The target is a type II toxin-antitoxin system RelE/ParE family toxin from Coriobacteriaceae.

Target sequence: MARAPGAATHGAVSMWRWEIIEDAARDLGDIWDYVYSYSGDEGYADTPLDSLEKLFDTICRNPYAHAVYQFPRGYTPLHEYRSANYGRYKAFYRTDKEREVVLIYRVRHIVSDFTRAAL

Starting nanobody, numbered sequentially along the chain: EVQLVESGGGLVQPGGSLRLSCAASGFEVISHDMAWFRQAPGKEREFVAESTKRRIPVYGASVVGRFTMSRDDSKNTVYLQMNSLRAEDTAVYYCAADNRLPGSPDPEYWGQGTLVTVSS

Predicted structure:
Amino acid sequence: MARAPGAATHGAVSMWRWEIIEDAARDLGDIWDYVYSYSGDEGYADTPLDSLEKLFDTICRNPYAHAVYQFPRGYTPLHEYRSANYGRYKAFYRTDKEREVVLIYRVRHIVSDFTRAAL
Amino acid sequence: EVQLVESGGGLVQPGGSLRLSCAASGFEVISHDMAWFRQAPGKEREFVAESTKRRIPVYGASVVGRFTMSRDDSKNTVYLQMNSLRAEDTAVYYCAADNRLPGSPDPEYWGQGTLVTVSS
């Protein structure tokens, strides 16, 4: 009993992946440096980065679950961004549906002025 | 002896694609931050892409969405897939590697570069 070659496999899961922009990489580095400056411990400094990577993975499981971020009146961002929080940090991201990629543009402390993030 | 050897550069029309390769010897790519930089005539060297030791994919804003970096640890090689090429992408492209602590200002090892020309 032969099956037709190339029959579509139902249940194939399309997994989005994430990429970060150079500015977001600097933000992550700044977070690492800050935690290291008061802890003196590389492992402790790695912890928030590990957690943020898990947040990015979570975003990839449902990229549209998080709301479009509404900037203050009078500020026009470069792009429309969605945002997601982890602890005291907020990640700003966009989606590339054609490539199924979440693009992380910035990671900022939640009390910072996001209009100064060059978004 | 550490060596990084780029290949795959050439002449391509705008909107075209190229795939660059960087074969490493003298160290294991699996244990290093691997990156691509480029330098256009008369300009400063510019960051293009990085795959960190943690496999975090990082891109410059001017190339994100168009370029994709990847690794093949079994071949000790990294790649840069360049799509939707534009005239401003014309440059010598360099592969680079670093195994030092985060925050090091310059990569430790560099290739000799491969020329990419985007012209109609």

All structures and effects on binding described here are computed, and none has been tested by experiment.

## Variant 1: I56V and V58L

Combining I56V and V58L in CDR2 is predicted to weaken binding greatly. In the parent, the starting nanobody, I56 lies against target W18, I20 and E53, and V58 against target I20 and A25. The mutations shorten one side chain and lengthen the other on this largely hydrophobic patch. No reliable pose emerges, and either could be responsible.

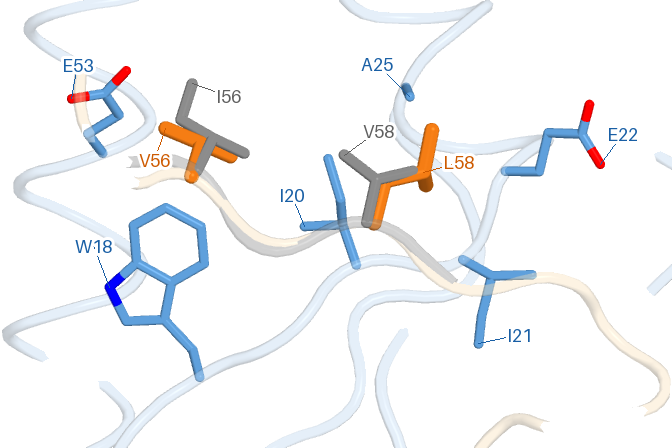
I56V and V58L overlaid on the parent's pose near target W18, I20, A25 and E53, with old side chains gray, new ones orange and target residues blue. The close-ups each come from a single predicted structure, whose polar contacts are dashed; the text counts only contacts that most of the models share.

## Variant 2: V58L

V58L alone is strongly disfavored by the calculation. The complex again cannot be modeled with confidence, so this mutation suffices without I56V. Leucine is longer than valine and branches farther from the backbone, which may fit poorly between target I20 and A25.

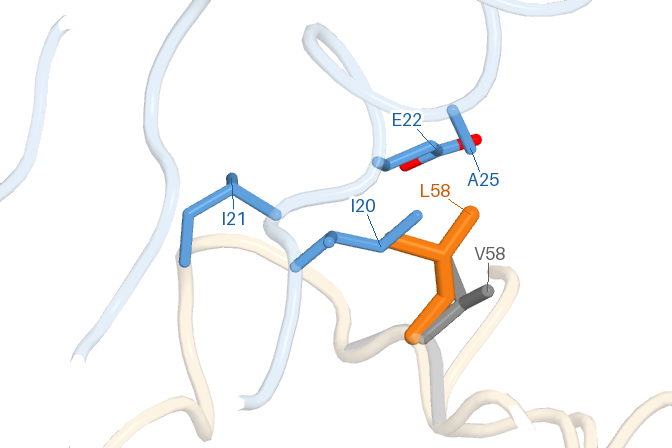
V58L overlaid on the parent's pose beside target I20, I21, E22 and A25.

## Variant 3: R54N and V58W

With R54N and V58W, predicted affinity is much lower. The parent's R54, also in CDR2, forms salt bridges to D50 and E53 on a target helix. Asparagine gives up that charge, while tryptophan puts a bulky ring system in valine's place. The pose is uncertain, and the two effects cannot be separated.

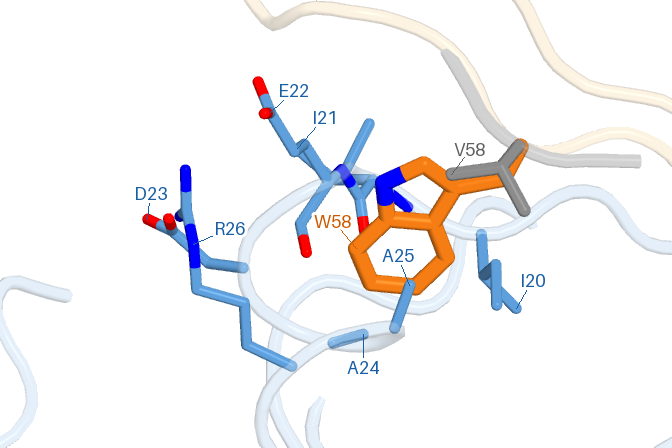
V58W overlaid on the parent's pose near target I20, E22, A25 and R26.

## Variant 4: I56R and Y59D

The pair I56R and Y59D is predicted to destabilize the complex severely. The parent's Y59 rests on target E19, and its backbone hydrogen-bonds to that of target I20 and E22. Aspartate could be repelled by those glutamates, and arginine brings charge to the hydrophobic site of I56. Without a dependable pose or single mutations, neither explanation is established.

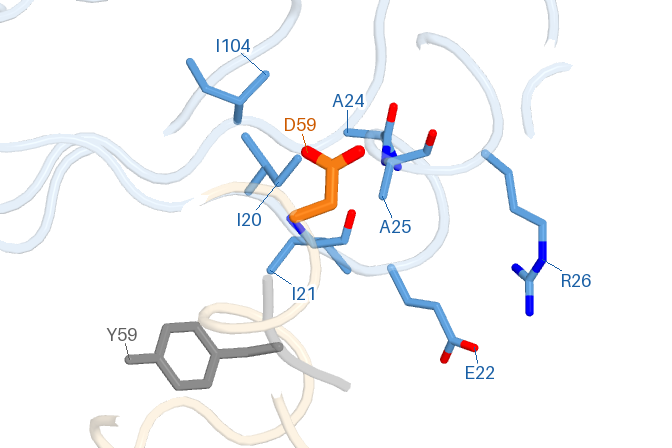
Y59D overlaid on the parent's pose near target I20, I21, E22 and A25.

## Variant 5: V58Y

The V58Y variant is predicted to bind far more weakly. It has no trustworthy pose, but a phenol ring plausibly needs more room than target I20 and A25 leave for valine.

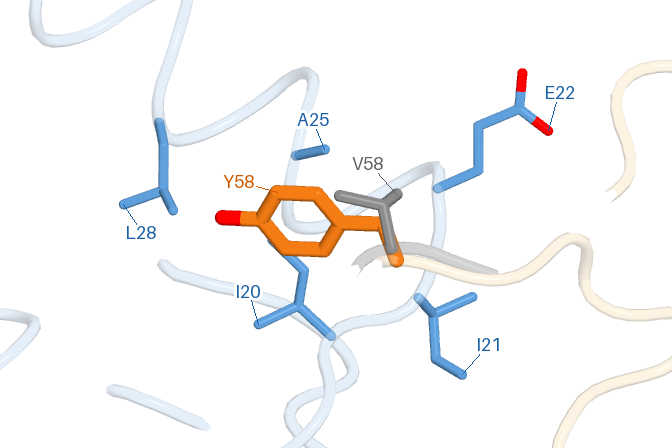
V58Y overlaid on the parent's pose beside target I20, A25 and L28.

## Variant 6: P57L

P57L, in CDR2, improves predicted binding and becomes the parent. Leucine does what proline did, touching target E19 and making a backbone hydrogen bond with target I20, so the contacts do not explain the gain. Removing proline's ring may let the backbone settle more easily along the target strand.

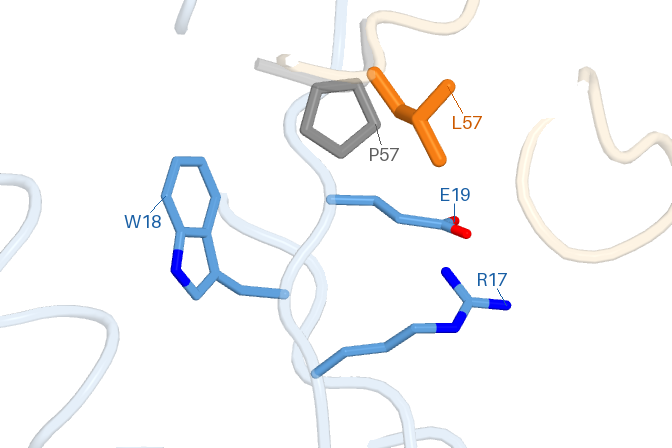
P57L beside target R17, W18 and E19.

## Variant 7: R54N

On the new parent, R54N sharply reduces predicted binding. The model no longer places the nanobody reliably. Short, neutral asparagine cannot form arginine's salt bridges to target D50 and E53, which suggests that they anchor the loop.

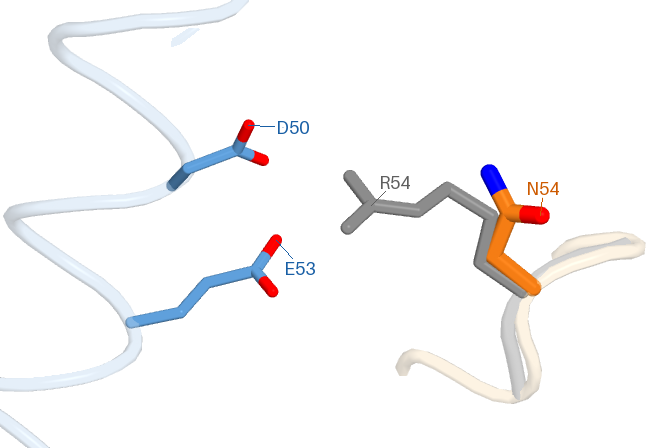
R54N overlaid on the parent's pose opposite target D50 and E53.

## Variant 8: R54F

The calculation heavily disfavors R54F. Phenylalanine supplies bulk but no charge to complement target D50 and E53, and the pose is left in doubt. Size alone apparently cannot replace arginine.

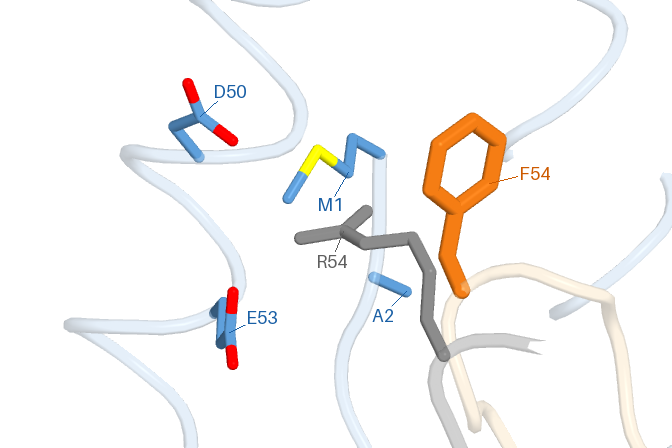
R54F with target M1, A2, D50 and E53.

## Variant 9: L57H

Predicted affinity is lower with L57H, so leucine stays. Histidine keeps the backbone hydrogen bond to target I20 but loses contact with target E19, while binder I56 regains a contact with target E53. The more polar ring may suit this strand surface less well, though these small changes do not settle the cause.

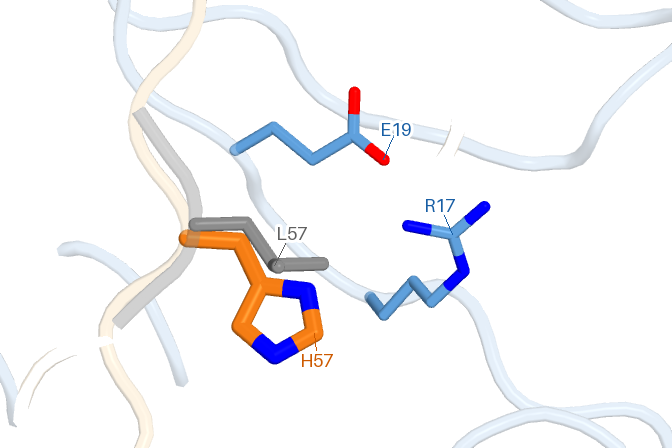
L57H beside target R17 and E19.

## Variant 10: V58F

V58F is predicted to destabilize the complex greatly. No convincing pose is found. Phenylalanine lacks tyrosine's hydroxyl yet also fares badly, pointing to shape rather than polarity as the difficulty beside target I20 and A25.

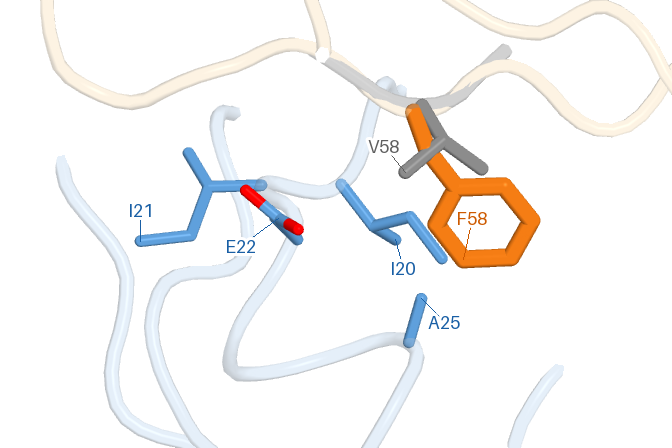
V58F overlaid on the parent's pose near target I20, E22 and A25.

## Variant 11: I56M

The I56M variant is predicted to bind more tightly and is carried forward. The parent's isoleucine touches target W18 and I20; methionine retains these and also reaches L28 and E53. Its longer, flexible chain probably fills the space between the target's strand and helices better.

Elsewhere, binder R54 adds a salt bridge to target D46 and a contact with L49, and binder P102 meets target W32. Binder L57 loses contact with target E19, so that contact is evidently dispensable.

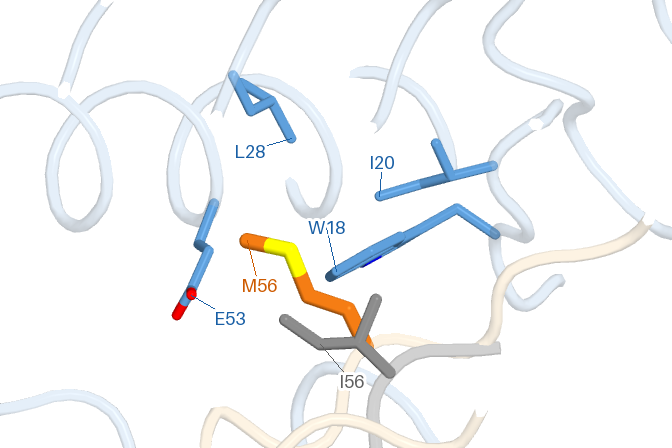
I56M among target W18, I20, L28 and E53.

## Variant 12: R54T

With R54T, predicted binding falls steeply. The parent's arginine pairs with target D46, D50 and E53 and lies along L49. Threonine offers neither the reach nor the charge, and, as with asparagine and phenylalanine, the pose becomes unreliable.

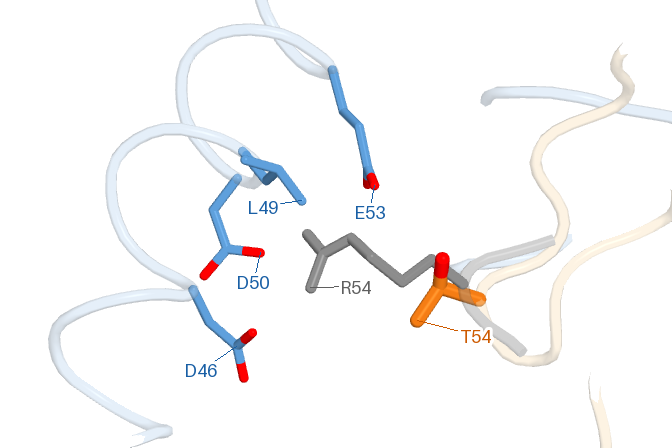
R54T overlaid on the parent's pose near target D46, L49, D50 and E53.

## Variant 13: V58S

V58S gives a much lower predicted affinity. The placement of the nanobody is uncertain, although serine is too small for crowding to be a likely cause. Taken with the larger replacements, this suggests that target I20 and A25 need a hydrophobic partner close to valine in both size and shape.

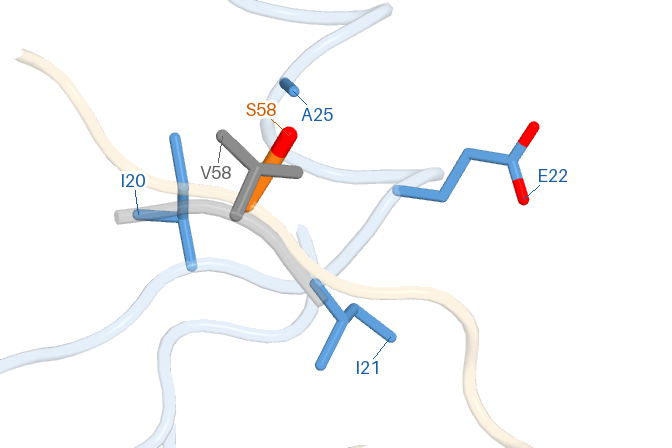
V58S near target I20, I21, E22 and A25.

## Variant 14: L101F and G103V

Together, the CDR3 mutations L101F and G103V are predicted to stabilize the complex, and both enter the parent. The pose shifts. Where L101 touched target W32, F101 lies on target A25, L28 and G29, and binder P102 moves from W32 to A25. Binder R54 loses its salt bridge to target D46.

Alanine and glycine leave a shallow helix surface that could suit an aromatic ring. Binder G103 only grazed target D33, and its valine replacement makes no lasting contact. The contacts thus point toward F101, but valine could help by shaping the loop, and neither mutation is tested alone.

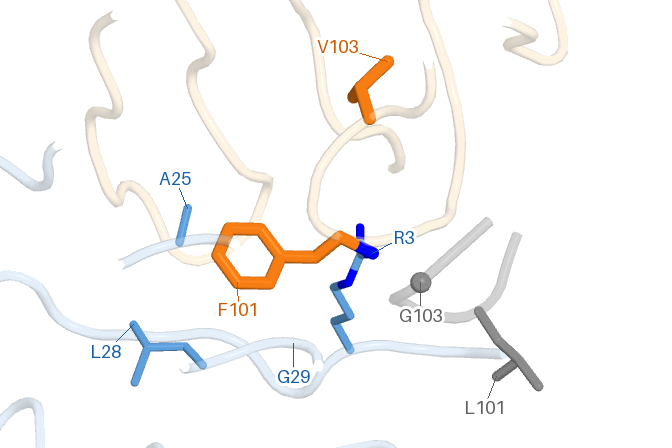
L101F and G103V near target A25, L28 and G29, with the previous binder overlaid on the new pose.

## Variant 15: I30S and P107A

Predicted binding is essentially unchanged by I30S in CDR1 with P107A in CDR3. Neither position touches the target consistently before or after mutation, which fits the neutral result. The parent is retained.

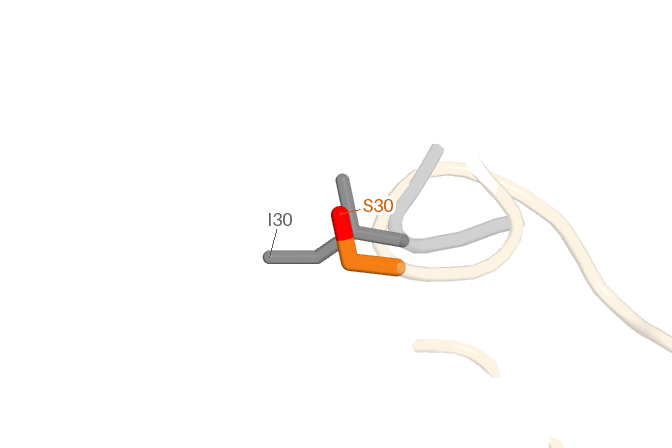
I30S, with no target residue close enough to be drawn.

## Variant 16: H32Y and E108D

H32Y in CDR1 and E108D in CDR3 leave predicted affinity about the same, and are not kept. Neither the old nor the new side chains engage the target steadily, so the larger ring and shorter acid have little to act on.

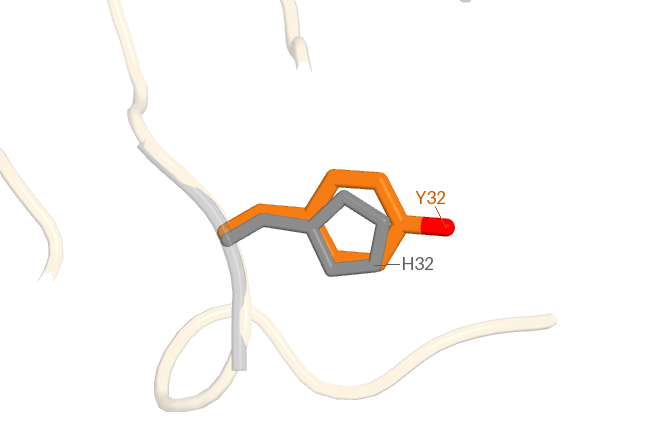
H32Y, with no target residue near enough to appear.

## The final design

The best design is variant 14, carrying I56M, P57L, L101F and G103V. It is predicted to bind much more tightly than the starting nanobody, and its interface is modeled with confidence.

Final sequence: EVQLVESGGGLVQPGGSLRLSCAASGFEVISHDMAWFRQAPGKEREFVAESTKRRMLVYGASVVGRFTMSRDDSKNTVYLQMNSLRAEDTAVYYCAADNRFPVSPDPEYWGQGTLVTVSS

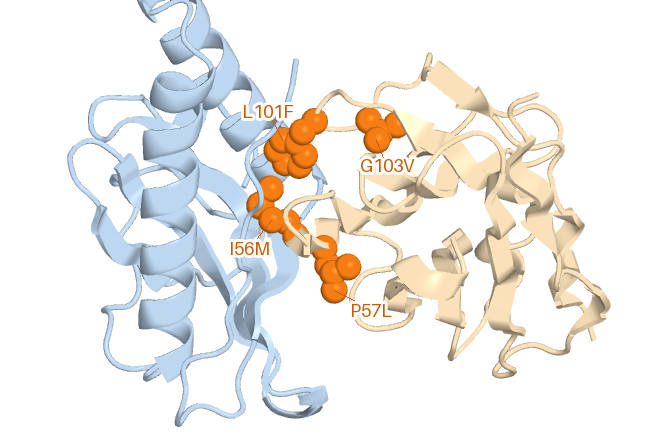
The final complex, with the target pale blue, the binder pale orange and side chains that differ from the start as orange spheres.

## What the target wants

The predictions favor a CDR2 that runs along the target strand, with backbone hydrogen bonds from binder 57 and 59 to target I20 and from 59 to E22. They favor arginine at 54 against target D50 and E53, flexible hydrophobic methionine at 56 against W18, I20 and E53, and compact valine at 58 against I20 and A25. Leucine is preferred to proline or histidine at 57, for less clear reasons.

Around this core, Y59 rests on target E19, framework F47 on E22, and framework V64 on target I21 and L103, though none of these is varied alone. In CDR3, the calculation favors F101 together with V103, with the ring covering target A25, L28 and G29 and P102 beside A25.

The predictions argue against neutral replacements at 54, larger or polar side chains at 58, and the charged combination of R56 and D59. The paired mutations at binder 30 and 107, and at 32 and 108, offer no predicted benefit.